Interviewer: The target is a bacterial four helix bundle protein.

Target sequence: MKWRKMLNLGHKNLNVWKLSLNLISEIYRLTKAYPKEELYGLTSQMRRAVVSVSSNIAEGASRRSYFERKRFYEISRSSLIELDTQLEISLKLNYISDGFINELSNLINHIFAMLTKLIDKTN

Starting binder: SEMEEELDKLEDELSDIQIVFAEVIADFIDIVGQTEEAKEAFDKFKEDVEEGKDPDEAIIDFAEKIIEIYSGNEDAKKDPVYRLMKAYVENN

Designer: Every structure here, and every gain, loss or tie, is computed rather than measured.

Interviewer: The first round is L10Y/R83→K, or in full L10→Y/R83→K. Binder L10 has no lasting target contact, while R83 hydrogen-bonds to target N56. Should I prioritize it?

Designer: No particular reason; predicted binding is about unchanged, so the starting binder remains our template. Y10 makes no contact either, and K83 only grazes target S55 and E59. The N56 bond seems dispensable.

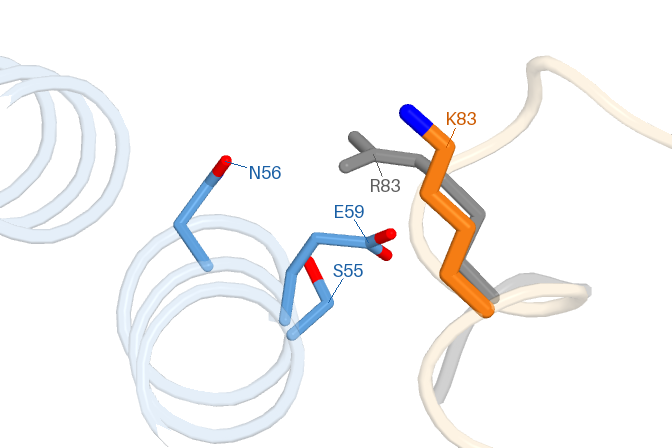
R83→K near target S55, N56 and E59, with the old side chain gray, the new one orange and target residues blue. Only one of the repeated predictions is pictured each time, with dashes for its possible hydrogen bonds; only those that persist from model to model count as bonds in the text.

Interviewer: In binder helix 6, L84 packs against target W17, V51, S54 and S55. Is L84→A a stronger or weaker candidate?

Designer: Weaker, the prediction suggests, and no reliable pose emerges. Alanine is probably too short to fill this partly hydrophobic patch.

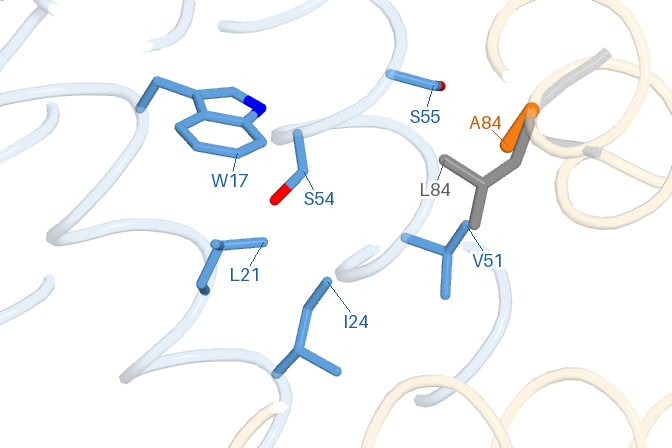
L84→A near target W17, V51, S54 and S55.

Interviewer: R83→M/L84→A changes both the N56 partner and that leucine. Is it likely to harm binding?

Designer: Yes, it is predicted to be harmful, again with an uncertain pose. L84→A already hurts alone, so we learn only that methionine doesn't rescue it.

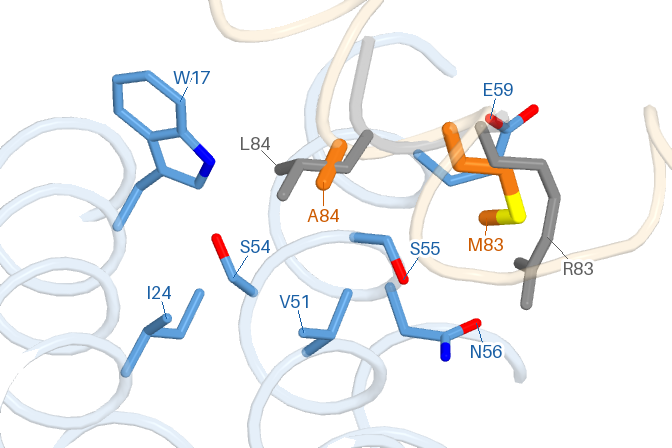
R83→M/L84→A near target W17, V51, N56 and E59.

Interviewer: On helix 2, D16 forms a salt bridge with target R29, and V24 rests against target Y28. Would D16→W/V24→W outcompete the template?

Designer: No, it is predicted to lose badly, and it can't be placed confidently. Tryptophan may crowd the space valine occupies, but either mutation could be responsible.

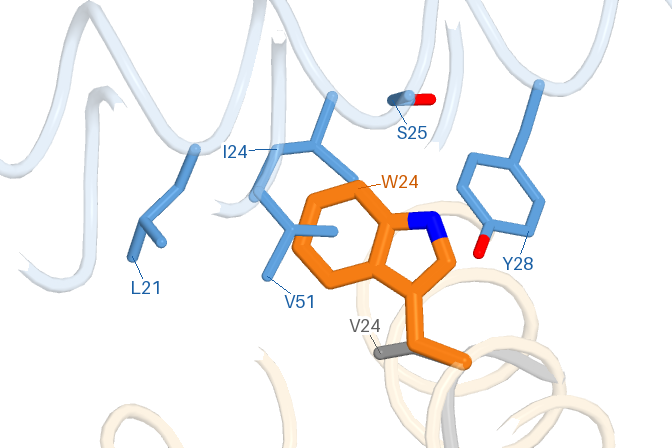
V24→W laid onto the template's pose, near target I24, Y28 and V51.

Interviewer: Binder I17 packs against target L21, and E23 pairs with target K32. Would I17→Q/E23→M lose grip?

Designer: No, its modelled grip tightens, and it becomes the template. Q17 hydrogen-bonds to target N22 and M23 lies against Y28, although binder P80 leaves target V51 and S52. Flexible methionine suits an aromatic face and may be worth more than an exposed salt bridge, but the credit can't be divided.

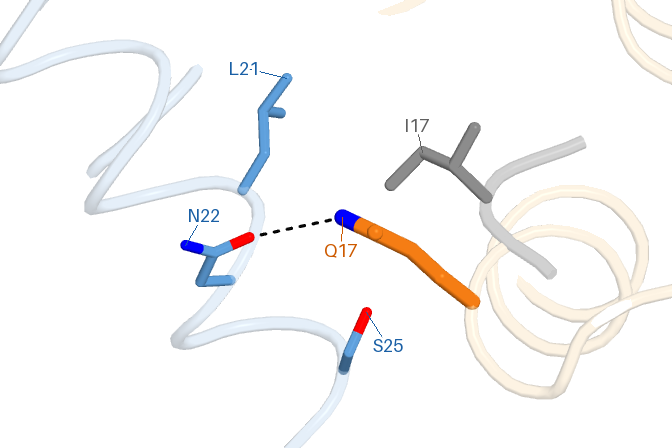
I17→Q near target L21, N22 and S25.

Interviewer: Binder D27 hydrogen-bonds to target Y28, and I31 brushes target R48. Should I prioritize D27→H/I31→Q?

Designer: No, predicted binding falls sharply. Neither new residue holds a contact. Binder M23 also loses Y28, and D79 its salt bridge with R48, suggesting the whole neighborhood loosens.

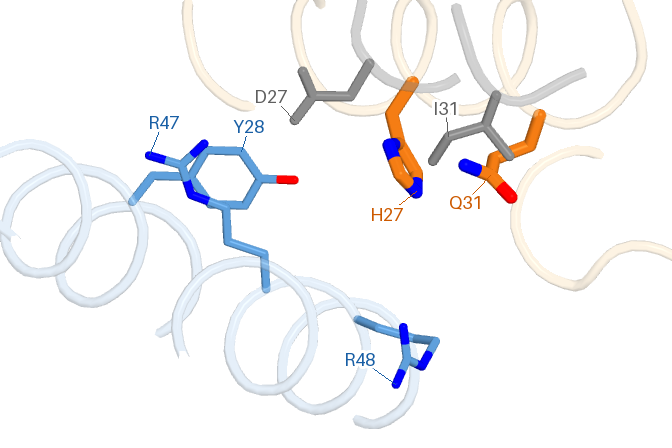
D27→H/I31→Q near target Y28, R47 and R48.

Interviewer: In this template, D16 has no persistent partner. Is D16→I stronger or weaker?

Designer: Neither; it looks equivalent in the prediction, so we keep aspartate. I16 packs against target R29, apparently to little benefit. The position doesn't seem to need its charge.

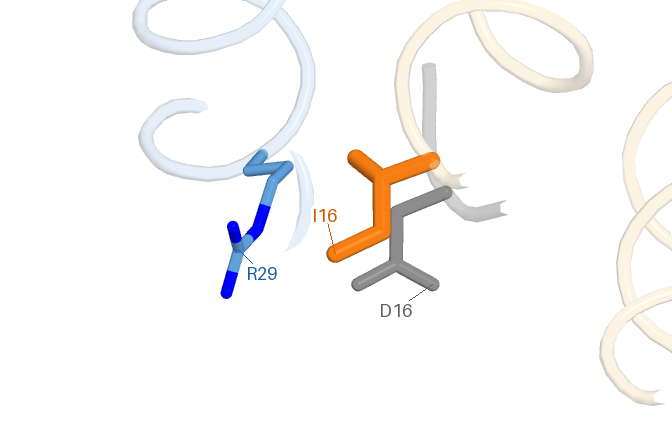
D16→I beside target R29.

Interviewer: E90, late in helix 6, just reaches target R4. Is E90→P likely to be harmful?

Designer: No, it is predicted to be neutral, and the template stands. P90 packs against target M6. Proline usually disrupts helices, but may cost little so near the chain's end.

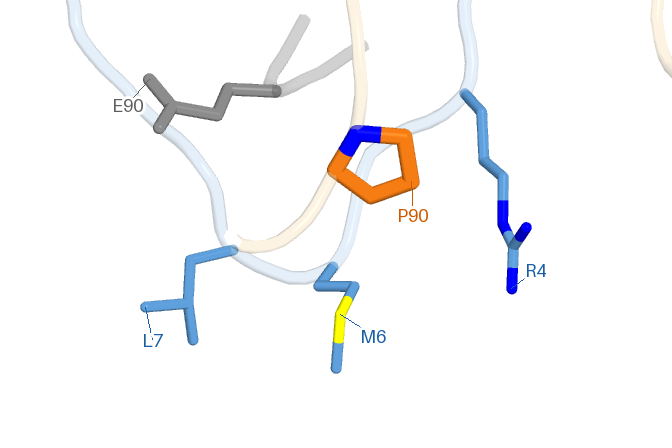
E90→P near target R4, M6 and L7.

Interviewer: D27→I/E90→W replaces the residues that bond to target Y28 and skim R4. Would it outcompete the template?

Designer: No, it is expected to lose heavily, with no trustworthy pose. Isoleucine can't accept tyrosine's hydrogen bond, though the bulky tryptophan could also contribute.

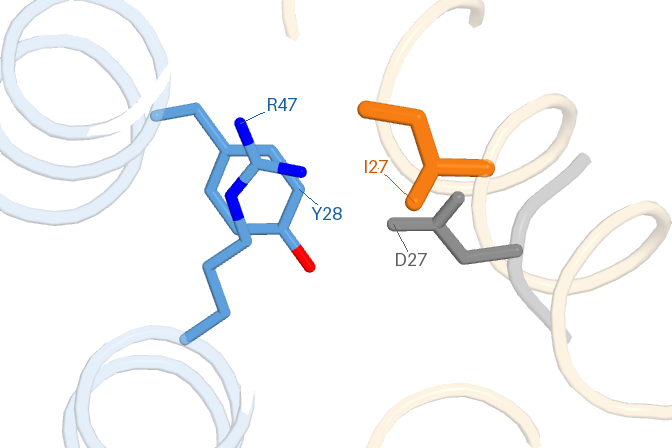
D27→I near target Y28 and R47.

Interviewer: D27→S changes only the residue bonded to target Y28. Would it lose grip?

Designer: Yes, its predicted grip loosens greatly. S27 merely grazes target R47, while binder M23 loses Y28 and binder Y88 loses target W17. This isolates position 27. Histidine, isoleucine and serine all lack the carboxylate, which probably matters both for accepting Y28's hydrogen bond and for complementing nearby R47.

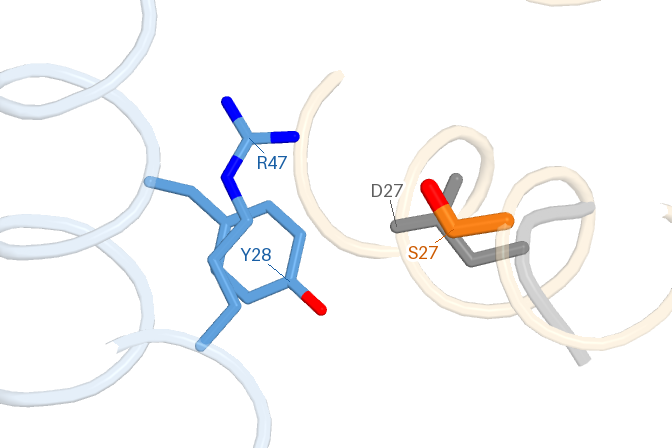
D27→S near target Y28 and R47.

Interviewer: Binder R83 now bonds to target N56 and forms a salt bridge with E59. Should I prioritize R83→G?

Designer: No, predicted binding falls. Glycine touches nothing, and binder Y88 comes off target W17. Since lysine was tolerated, the loss may reflect the missing positive charge or glycine's tendency to destabilize helices.

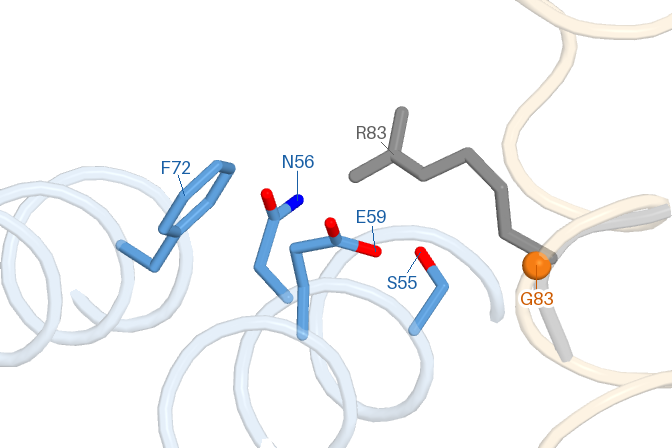
R83→G near target S55, N56 and E59.

Interviewer: V20 sits against target I24, S25 and Y28, and E90 still skims R4. Is V20→L/E90→T stronger or weaker?

Designer: Weaker, as modelled, and the pose shifts. L20 keeps I24 and S25 but loses Y28, while T90 has no stable contact. Binder P80 regains V51 and S52, but Q17 loses N22 and Y88 loses W17. The longer leucine may push the helix aside, though threonine's part is unresolved.

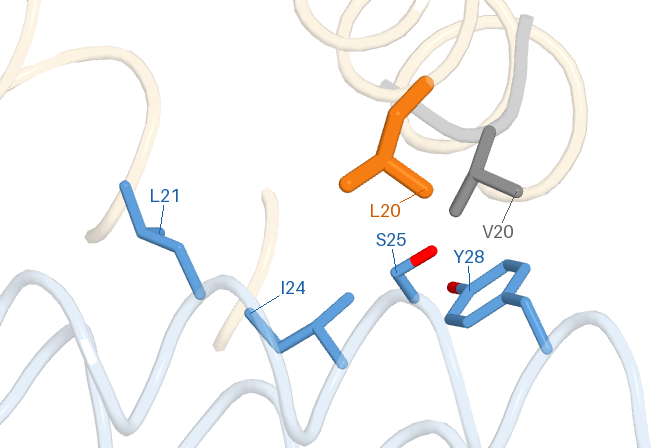
V20→L near target I24, S25 and Y28.

Interviewer: Is E90→A, alone at that light contact with target R4, likely to be harmful?

Designer: No, it is predicted to help, and becomes the template. A90 lightly touches target L7, and target S55 trades packing with binder L84 for a backbone hydrogen bond with P80. Alanine is small and, unlike proline, favors helices, which may help helix 6 settle.

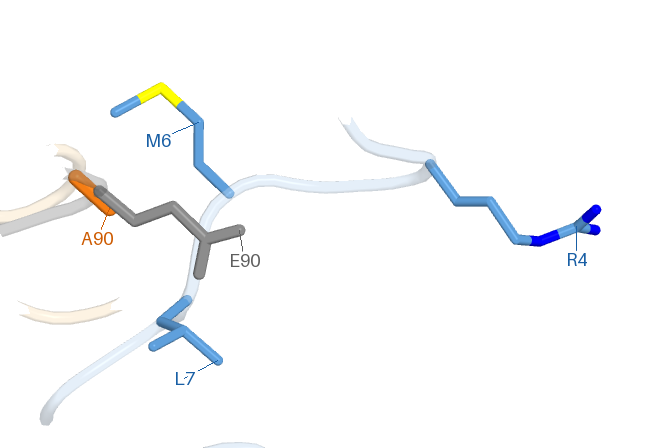
E90→A near target R4, M6 and L7.

Interviewer: Binder I19 has no regular contact with the target. Would I19→L outcompete the template?

Designer: Plausibly not; the predictions are evenly matched, so it isn't kept. L19 also stays clear of the target. Binder A87 gains packing on target W17, while P80 loses its S55 bond.

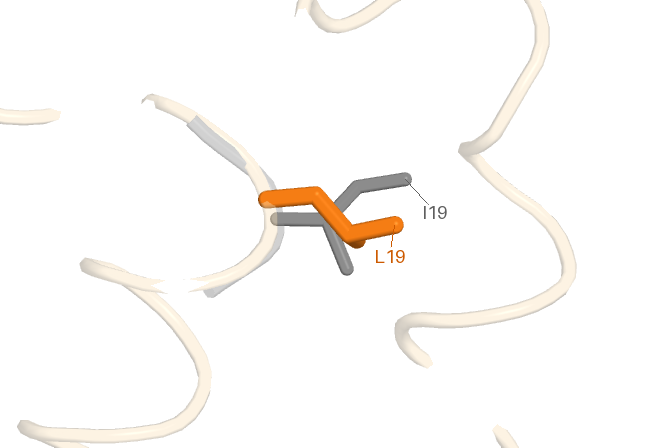
I19→L, with no target residue close enough to draw.

Interviewer: V81 in helix 6 packs against target V51. Would V81→A lose grip?

Designer: No, its computed grip tightens, making it the template. A81 hardly reaches V51, but binder P80 now packs against target S52, and L84 against S55. Trimming this side chain may let its neighbors sit closer.

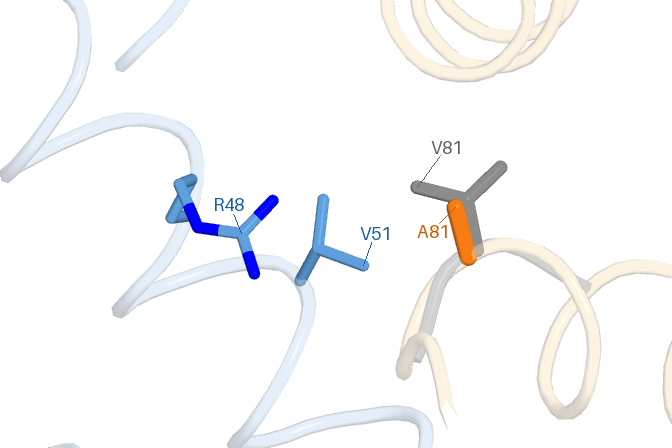
V81→A near target R48 and V51.

Interviewer: I19→L/V20→A changes that noncontacting isoleucine and the valine against target I24, S25 and Y28. Should I prioritize it?

Designer: Yes, predicted binding rises, and we carry both forward. L19 still touches nothing, and A20 keeps S25 and Y28. Binder D16 gains a backbone hydrogen bond with S25, and Y88 reaches target L21, though P80 loses S52. I19→L was neutral on the previous template, so alanine is the likelier cause, perhaps by letting helix 2 approach more closely.

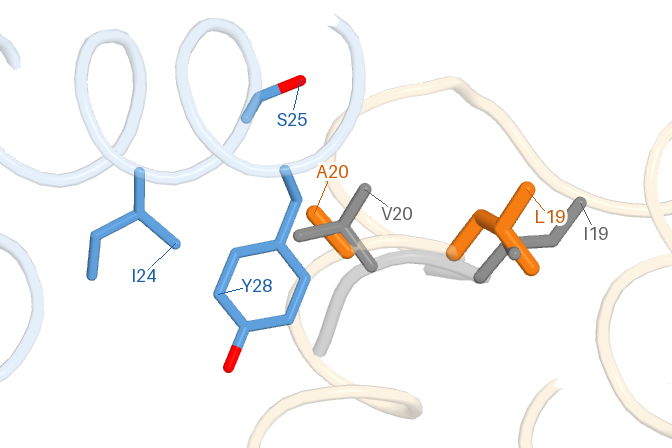
I19→L/V20→A, with target I24, S25 and Y28.

Interviewer: E64 in helix 4 forms a salt bridge with target R4, and D79, in a loop, forms one with R48. Is E64→D/D79→F stronger or weaker?

Designer: Predicted to be weaker, so the template stays. D64 keeps its bridge, but F79 finds no partner. Binder I31 also loses R48, although P80 regains S52. The missing charge at 79 is the likelier culprit, but it isn't tested alone.

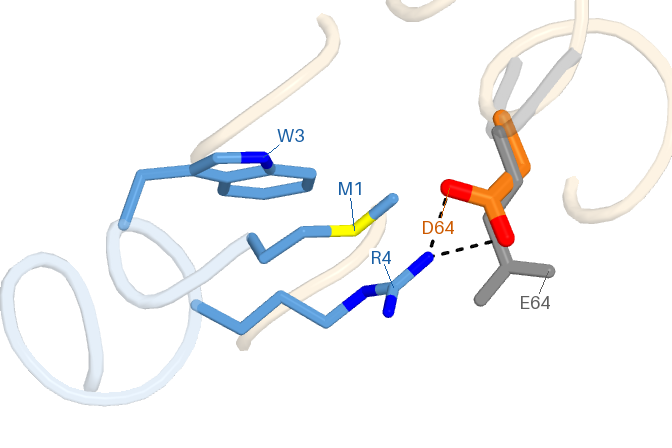
E64→D near target M1, W3 and R4.

Interviewer: Which design comes out best?

Designer: The one carrying I17→Q/I19→L/V20→A/E23→M/V81→A/E90→A. It is predicted to bind far better than the start, with a confidently modelled interface.

Final binder: SEMEEELDKLEDELSDQQLAFAMVIADFIDIVGQTEEAKEAFDKFKEDVEEGKDPDEAIIDFAEKIIEIYSGNEDAKKDPAYRLMKAYVANN

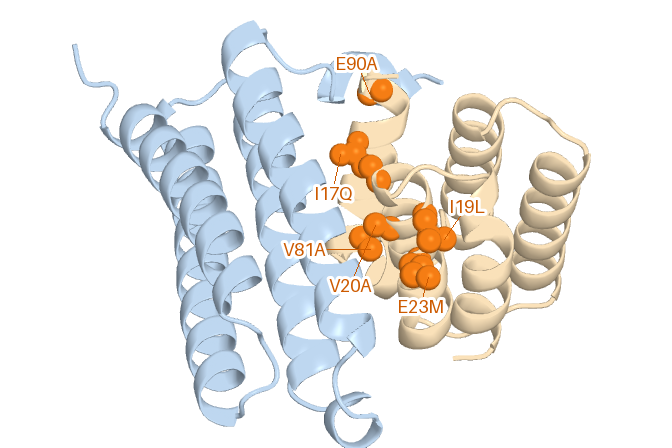
The final complex, with the target pale blue, the binder pale orange and changed side chains as orange spheres.

Interviewer: What does this target want from a binder?

Designer: The predictions favor an interface carried by helices 2 and 6. Helix 2 surrounds target Y28 with nonpolar A20, M23 and V24, and with aspartate at 27, the clearest requirement. Helix 6 needs a substantial hydrophobic residue at 84, covering target W17 alongside A87 and Y88, while its end lies against target W3 and L7.

Complementary charges ring these patches. Binder E4, D8, E64 and D79 pair with target R47, K32, R4 and R48 respectively, and a basic residue at binder position 83 faces target E59.

The predictions also favor alanine at 81 and 90, and probably at 20, so a larger side chain is not automatically better. They argue against replacing D27, shrinking L84 or putting glycine at 83. Less certainly, since these changes came in pairs, they discourage extra bulk at 20 or 24 and removing the charge at 79.